The target is a DUF3310 domain-containing protein.

Target sequence: MDKPDKPTDPKHYNQLKIQPRDYITKNKLDYNEGNVIKYVSRWRSKNGLEDLYKAKNYLDYLIAEEEAKKPKK

Starting minibinder sequence: SPGLTPAERRAELEERLRELRARLRRLKKQKRDIKASIRELIRKNPGDESESFREQFQIYLRQLRKTIAQIPQTRRQIRETLRQLAAV

Computed backbone of the complex, before any changes:
């Protein structure tokens, strides 16, 4: 099985029909939510794996904040 | 707590202290990351006064203010946990 080729031609990238900034602002997403959407939407056309780690970083902030709200018993 | 020995209570408080200190480190990192995101937003959009830019900027500022406010709250929780640990 052949190795996947690195994208070297712009026509291999999916053009985003809805810009993440539009989606984020119109749906009133917060900072962390917005950055998850931004980095997950663009990673194939931008920084690849690095952008996935950035998205994970923002998702981890969301999870940590939600876990901090759990009542102690 | 019902059913805990002093050693178990100490271990419980030490774990909570570790969690709170990790939270404080994450908040400080998030504060730095948000400040960097704001600088980049301005740098990449010179003179932009569009509604979309203003909304994005306000999203960043809201999170920065929220993050800054949580830092002293977390420091207070650390101090309280240390006080409880000293009393075991």
């Amino acid at each position: 099985m052949d190795k996947p080729d690195k994208p070297t031609d712009p026509k291999h990238y999916n053009q985003l029909k809805i810009q993440p900034r539009d989606y984020i602002t119109k749906n009133k997403l917060d900072y962390n939510e917005g950055n998850v959407i931004k980095y997950v939407s663009r990673w194939r056309s931008k920084n690849g794996l690095e952008d996935l780690y950035k998205a994970k970083n923002y998702l981890d902030y969301l999870i940590a904040e939600e876990e901090a709200k759990k009542p102690k018993k | 707590s019902p059913g805990l020995t002093p050693a178990e209570r100490r271990a419980e408080l030490e774990e909570r202290l570790r969690e709170l200190r990790a939270r404080l480190r994450r908040l400080k990192k998030q504060k730095r990351d948000i400040k960097a995101s704001i600088r980049e937003l301005i740098r990449k959009n010179p003179g932009d006064e569009s509604e979309s830019f203003r909304e994005q900027f306000q999203i960043y500022l809201r999170q920065l203010r929220k993050t800054i406010a949580q830092i002293p709250q977390t420091r207070r929780q650390i101090r309280e946990t240390l006080r409880q640990l000293a009393a075991v």

All structures and binding effects described here are computed predictions, not measurements.

## Trial 1: Ile34→Leu + Ser52→Gln

The starting sequence is the first working design. Its Ile34, in helix 1, rests against target Tyr31, while Ser52, in helix 2, grazes target Arg21 and Thr25. The predicted effect of these changes on binding is unfavorable. The variant cannot be placed reliably on the target, so contacts cannot explain the loss.

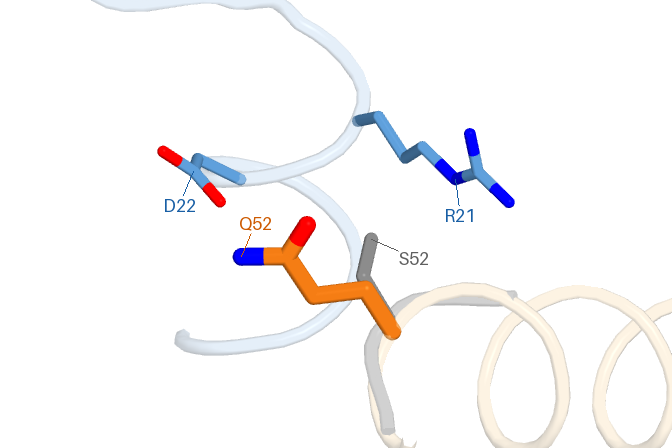
Ser52→Gln near target Arg21 and Asp22, with the variant overlaid on the earlier pose, the old side chain gray, the new one orange and target residues blue. Here and below, any dashes link polar atoms that lie close in one sampled model; the text goes by what most predictions agree on, which may be fewer bonds.

## Trial 2: Gln56→Glu

Binder Gln56, in helix 2, only brushes target Arg21, Ile24 and Thr25. With glutamate here, the complex is predicted to be more stable. Glu56 lies against Arg21 and forms a salt bridge with it, and binder Ser52 also settles against that arginine. Since the side chain hardly changes size, its negative charge probably supplies the gain. The change enters the working design.

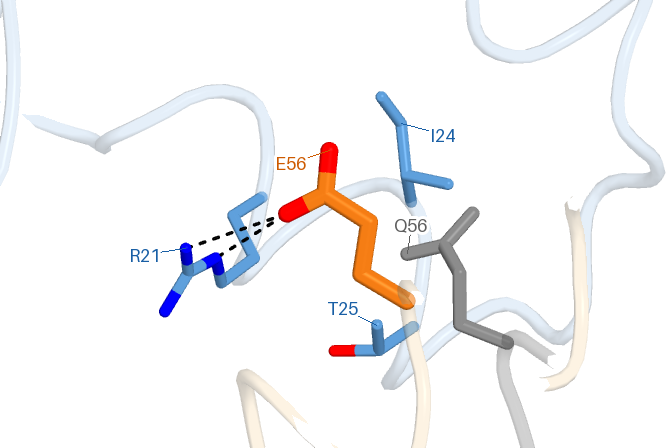
Gln56→Glu beside target Arg21, Ile24 and Thr25.

## Trial 3: Arg23→Lys

Binder Arg23, in helix 1, forms a salt bridge with target Glu65. One would expect the lysine variant to bind about as tightly as the working design. Lys23 has no lasting contact, and binder Gln30 loses its hydrogen bond to target Asn32, suggesting that both links are dispensable. Arg23 stays.

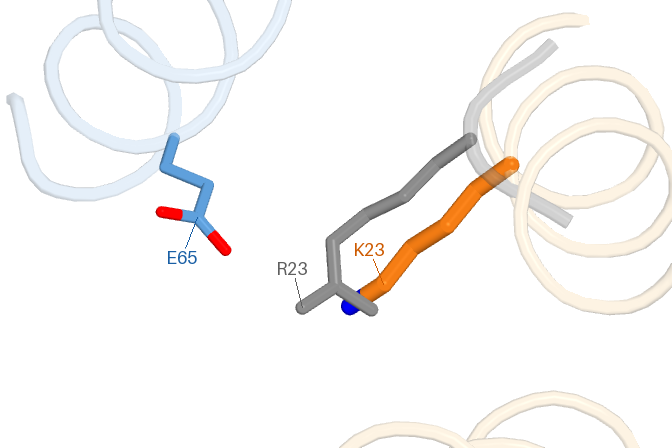
Arg23→Lys with target Glu65.

## Trial 4: Arg26→Ser + Ser50→Ile

Binder Arg26, in helix 1, leans on target Tyr61, and Ser50, in the binder's loop, skims target Arg21. Given both changes, predicted binding drops. Ser26 scarcely reaches Tyr61, and Ile50 has no steady partner. Hydrogen bonds appear elsewhere, but binder Asn45 and Asp48 both release Arg21. Losses at either site could be responsible.

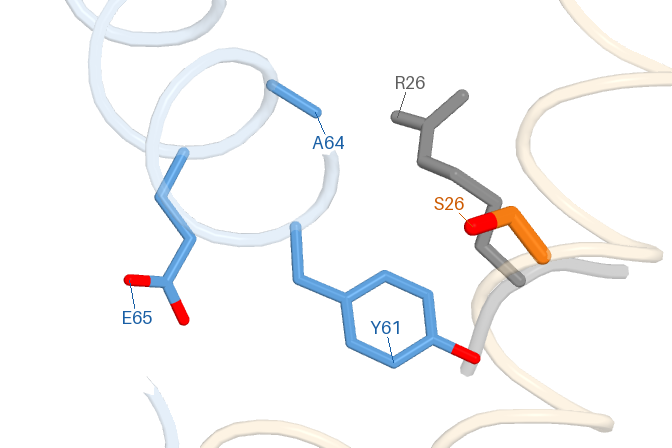
Arg26→Ser near target Tyr61, Ala64 and Glu65.

## Trial 5: Pro46→Arg + Gln63→Ala

Pro46, in the binder's loop, has no regular target contact, while Gln63, in helix 2, touches target Tyr31. Swap in arginine and alanine, and the design ends up a stronger binder in the prediction. Arg46 finds no steady partner, and Ala63 still meets Tyr31. Binder Arg26 gains a salt bridge to target Glu65, while Gln30 loses its bond to target Asn32.

Small, helix-favoring alanine may fit better against the ring, though the loop change could also contribute. Both changes are carried forward.

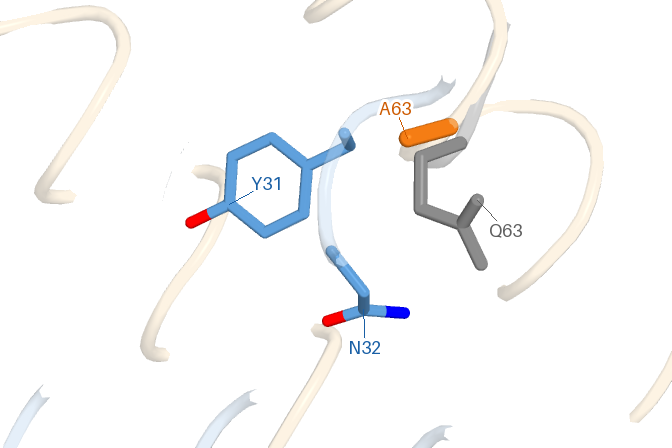
Gln63→Ala beside target Tyr31 and Asn32.

## Trial 6: Ser52→Asp

Binder Ser52 now sits against target Arg21. The computed effect of aspartate on binding is unfavorable. Asp52 keeps that contact but brings its charge close to target Asp22, and binder Glu56 and Tyr60 lose their links to target Lys38. Repulsion from Asp22 probably outweighs any attraction to the arginine.

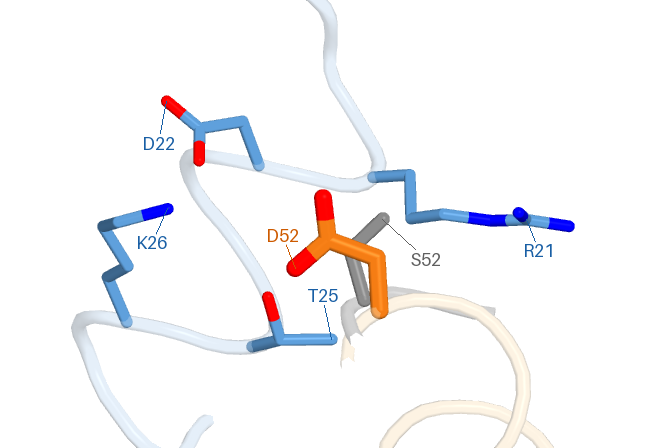
Ser52→Asp among target Arg21, Asp22, Thr25 and Lys26.

## Trial 7: Arg23→Glu + Ser37→Thr

In binder helix 1, Arg23 pairs with target Glu65, and Ser37 touches and hydrogen-bonds to target Tyr31. If the binder acquires both changes, the modelled complex is far less stable. Thr37 preserves the serine's contacts, but Glu23 has no partner, and the Arg26 bridge to Glu65 and both links to target Lys38 disappear. Since lysine at 23 gives up the bridge harmlessly, charge reversal is a likelier cause, although threonine is not tested alone.

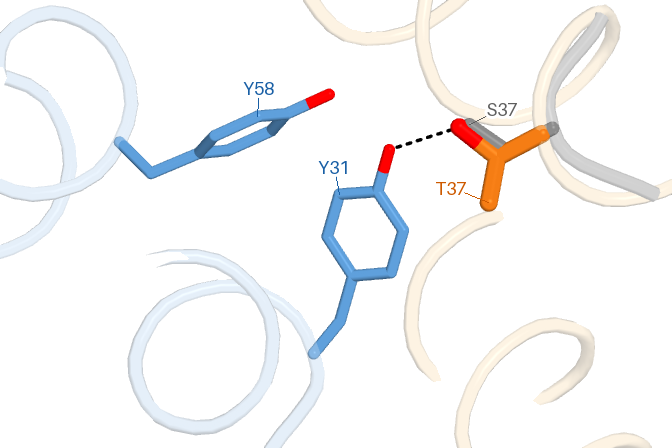
Ser37→Thr with target Tyr31 and Tyr58.

## Trial 8: Glu56→Trp

In the working design, Glu56 bridges target Arg21 and Lys38. The tryptophan variant is expected to bind far more weakly. Its ring lies against target Arg21 and Ile24 but cannot form either salt bridge, and binder Arg23, Arg26 and Asp48 lose theirs too. A bulky neutral group appears poorly suited to this positively charged site.

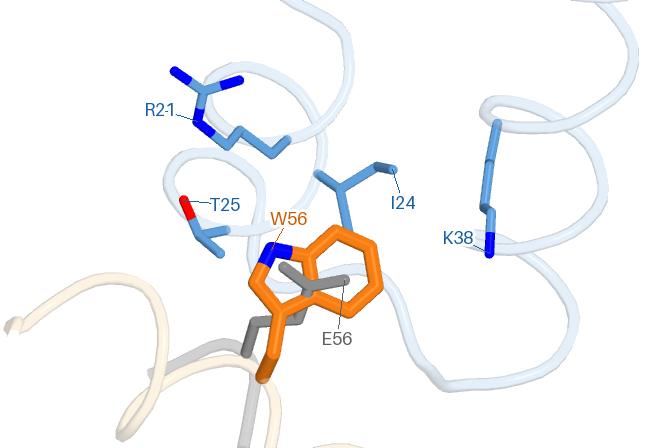
Glu56→Trp among target Arg21, Ile24, Thr25 and Lys38.

## Trial 9: Leu41→Glu + Ile59→Ala

Binder Leu41, in helix 1, just reaches target Arg21, while Ile59, in helix 2, covers target Thr25, Asp30 and Tyr31. With this pair, computed binding falls sharply. Glu41 bridges target Arg21 and Lys38, but binder Glu56 loses Lys38, and Ala59 retains only a glancing contact with Tyr31. The new acid may compete with Glu56 while doing little to repay the lost packing.

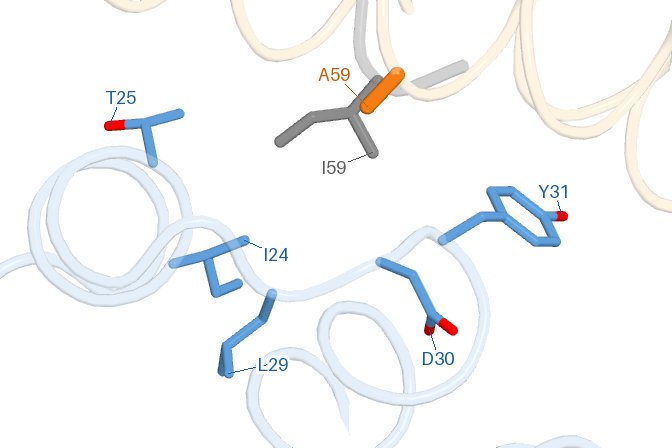
Ile59→Ala with target Ile24, Thr25, Leu29, Asp30 and Tyr31.

## Trial 10: Glu15→Ile

Binder Glu15, in helix 1, makes no persistent target contact. Put isoleucine there and the design is predicted to bind much like the working design. Ile15 makes none either, which likely explains the indifference. The change is not kept.

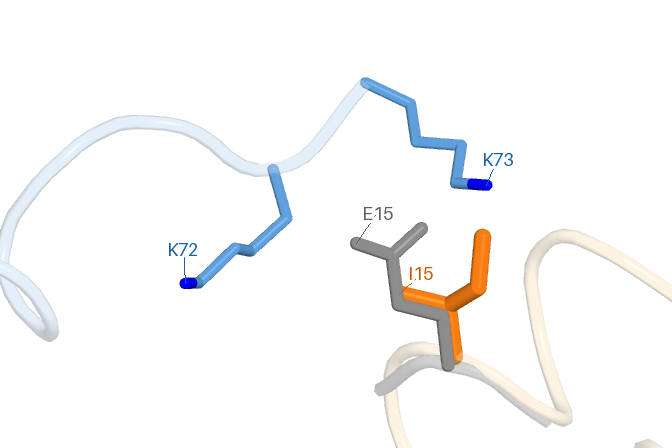
Glu15→Ile with target Lys72 and Lys73.

## Trial 11: Asp48→Glu + Ser52→Trp

Both binder residues meet target Arg21, Asp48 through a salt bridge from the loop and Ser52 through packing. The predicted effect on binding is strongly unfavorable. Trp52 contacts target Arg21 and Asp22, but Glu48 loses the bridge, binder Phe53 leaves Arg21, and both bridges to target Glu65 vanish. The cluster around Arg21 may not accommodate larger side chains at these positions.

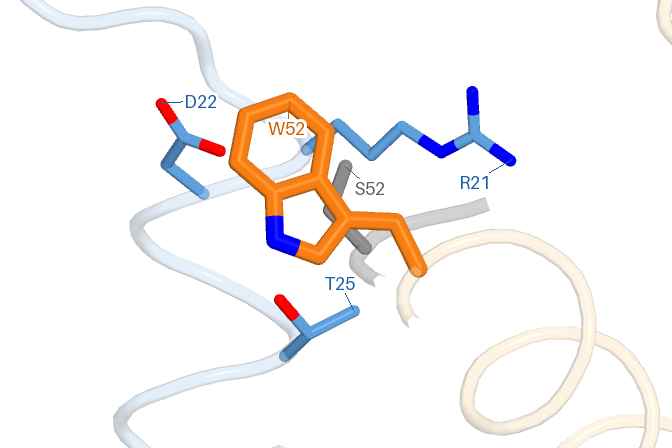
Ser52→Trp beside target Arg21, Asp22 and Thr25.

## Trial 12: Glu19→Gln + Ala63→Ile

Binder Glu19, in helix 1, forms a salt bridge with target Lys72, and Ala63 abuts target Tyr31. With both replaced, the complex is predicted to be much less stable. No dependable pose emerges, leaving the new contacts unknown. Crowding at Tyr31 and the missing charge are both possible causes.

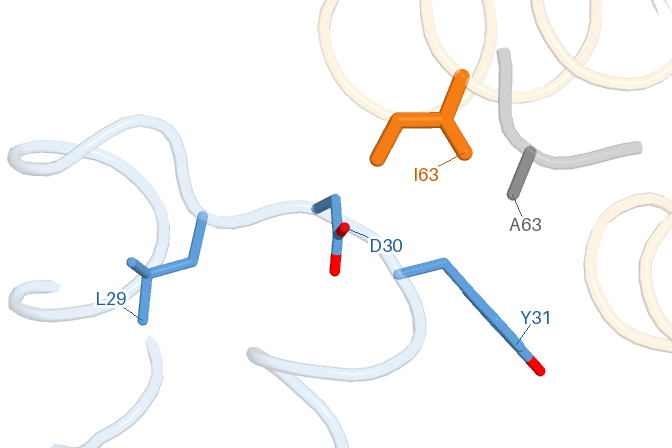
Ala63→Ile with target Leu29, Asp30 and Tyr31.

## Trial 13: Asp48→Met + Glu56→Asp

These two binder acids share target Arg21, and Glu56 also reaches target Lys38. One would expect this variant to bind far more weakly than the working design. Met48 has no stable contact, Asp56 bridges only Arg21, and the binder shifts on the target. Removing one acid and shortening the other probably loosens this anchor.

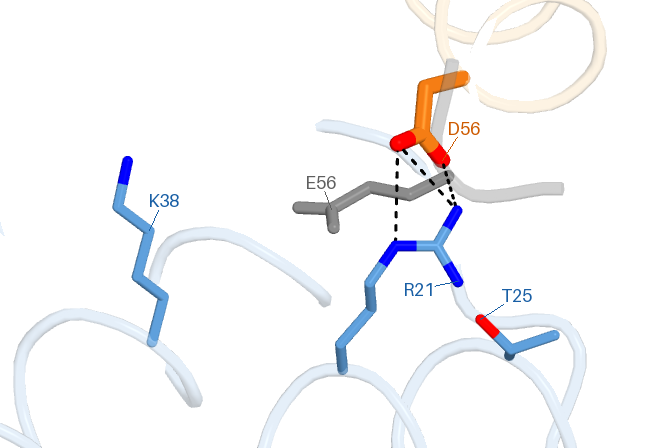
Glu56→Asp near target Arg21, Thr25 and Lys38.

## Trial 14: Glu19→Asn + Ser52→Gln

Binder Glu19 pairs with target Lys72, while Ser52 adjoins target Arg21. Given these changes, modelled binding drops steeply. Asn19 loses the pairing. Gln52 keeps Arg21 and adds a hydrogen bond to target Asp22, yet binder Phe53 loses Arg21 and Arg26 loses target Glu65. Lost charge at 19 or added bulk at 52 would each fit the earlier trials.

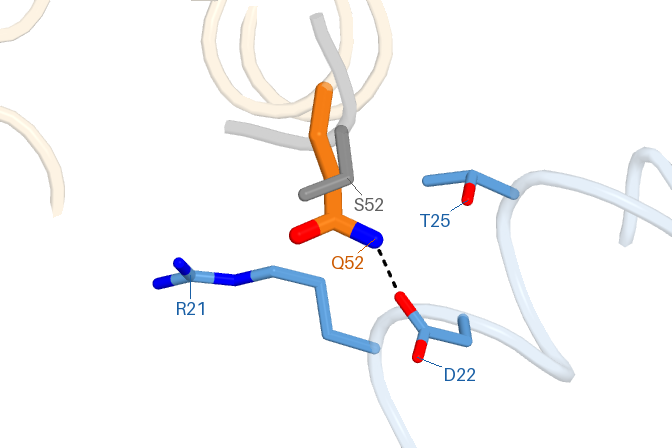
Ser52→Gln beside target Arg21, Asp22 and Thr25.

## Trial 15: Arg26→Leu + Glu56→Asp

Binder Arg26 touches target Ala64 and bridges Glu65, while binder Glu56 spans target Arg21 and Lys38. Swap in this pair and the prediction is a weaker binder. Leu26 rests on target Tyr61, Asp56 again reaches only Arg21, and binder Asn45 and Asp48 let go of that arginine. The pose shifts in both Asp56 variants, hinting that length matters there, though neither isolates it.

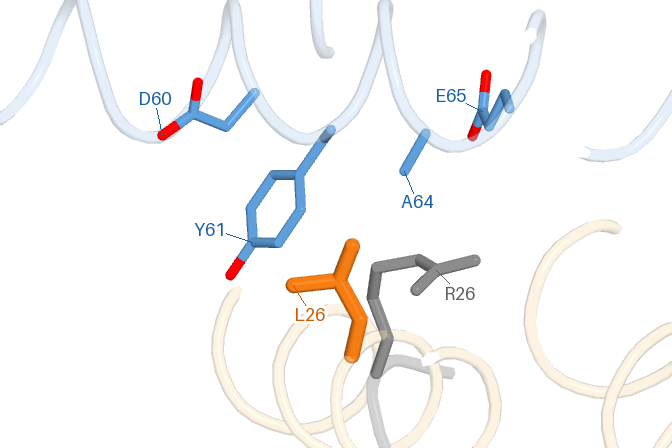
Arg26→Leu among target Asp60, Tyr61, Ala64 and Glu65.

## Trial 16: Asp48→Glu + Tyr60→Val

Binder Asp48 bridges target Arg21, while Tyr60, in helix 2, contacts target Tyr31 and hydrogen-bonds to target Lys38. The computed effect on binding is strongly unfavorable. Glu48 again fails to hold Arg21, and Val60 keeps Tyr31 but has no hydroxyl for Lys38. Both bridges to target Glu65 also go. The cost plausibly comes from weakening the hold on both basic residues together.

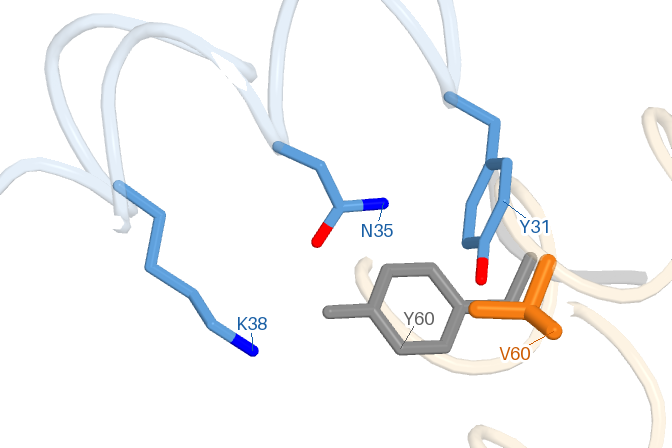
Tyr60→Val near target Tyr31, Asn35 and Lys38.

## Trial 17: Glu19→Asp + Gln30→Leu

In binder helix 1, Glu19 bridges target Lys72 and Gln30 lies against target Tyr61. Once the binder acquires both changes, the predicted complex is more stable. Asp19 only grazes Lys72, but Leu30 contacts both target Tyr31 and Tyr61, with a backbone hydrogen bond to the latter. Binder Asp33 gains hydrogen bonds to target Tyr31 and Asn57, although Arg26 loses its bridge to target Glu65.

Hydrophobic packing between two aromatic rings is the likeliest benefit, but the changes are not tested separately. Both join the working design.

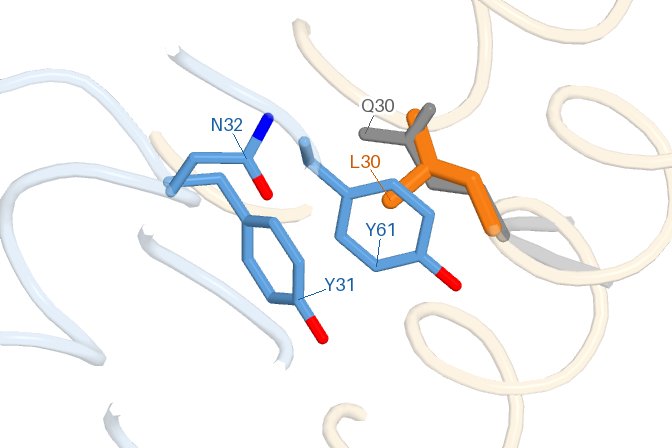
Gln30→Leu with target Tyr31, Asn32 and Tyr61.

## Trial 18: Ile34→Val + Phe53→Val

Binder Ile34 touches target Tyr31, and Phe53, in helix 2, touches target Arg21. With two valines, the variant is expected to bind about as tightly as the working design. Both contacts survive, so smaller hydrophobic groups may suffice. Binder Asp48 loses Arg21, and Glu56 and Tyr60 lose target Lys38; the contacts do not explain why this costs so little. Neither change is kept.

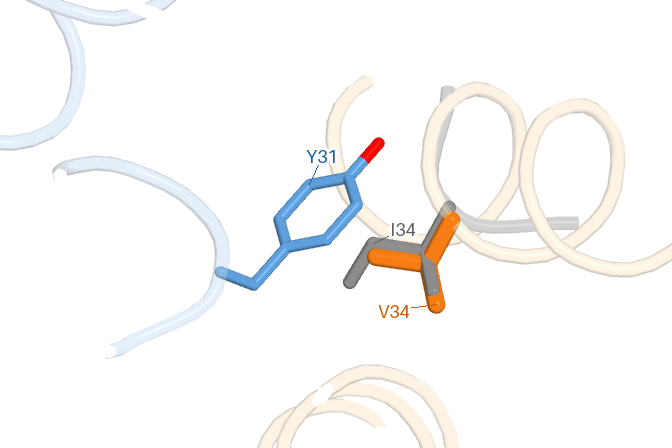
Ile34→Val beside target Tyr31.

## What the target wants

The best design comes from trial 17 and is predicted to bind far better than the start. It carries Glu19→Asp + Gln30→Leu + Pro46→Arg + Gln56→Glu + Gln63→Ala.

Final sequence: SPGLTPAERRAELEERLRDLRARLRRLKKLKRDIKASIRELIRKNRGDESESFREEFQIYLRALRKTIAQIPQTRRQIRETLRQLAAV

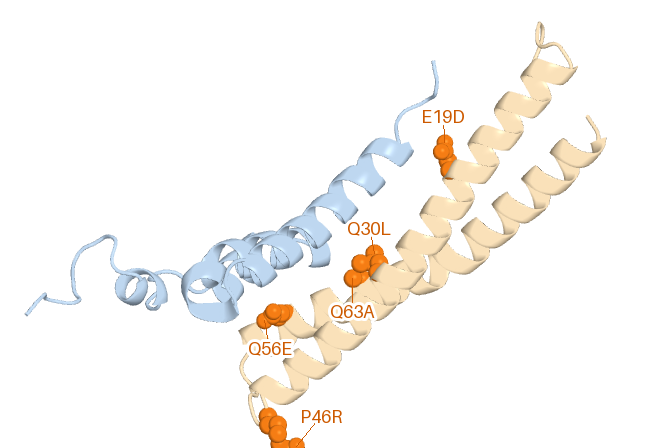
The final complex, with the target pale blue, the binder pale orange and side chains that differ from the start as orange spheres.

The predictions favor close, largely hydrophobic packing around target Tyr31, supplied by binder Leu30, Ile34, Ser37, Ile59, Tyr60 and a small Ala63. Leu30 extends this patch to target Tyr61, while binder Lys29 and Asp33 hydrogen-bond to target Asn57 and Tyr61. Binder Lys66 adds a salt bridge to target Glu65.

They also favor well-placed acids facing target Arg21 and Lys38. Glutamate at binder position 56 has the clearest support, from two single changes. Paired changes suggest keeping aspartate at 48, isoleucine at 59, tyrosine at 60 and perhaps an acid at 19. Small, neutral serine fares best at 52, while the binder tolerates isoleucine at 15, lysine at 23 and valines at 34 and 53.

The predictions argue against tryptophan at binder position 56 and aspartate at 52, and more tentatively against bulk at 52 or 63, an acid at 23 and replacing Arg26. Several variants gain polar contacts yet lose predicted affinity, so a new bond is best judged alongside the packing and charge pairs lost with it.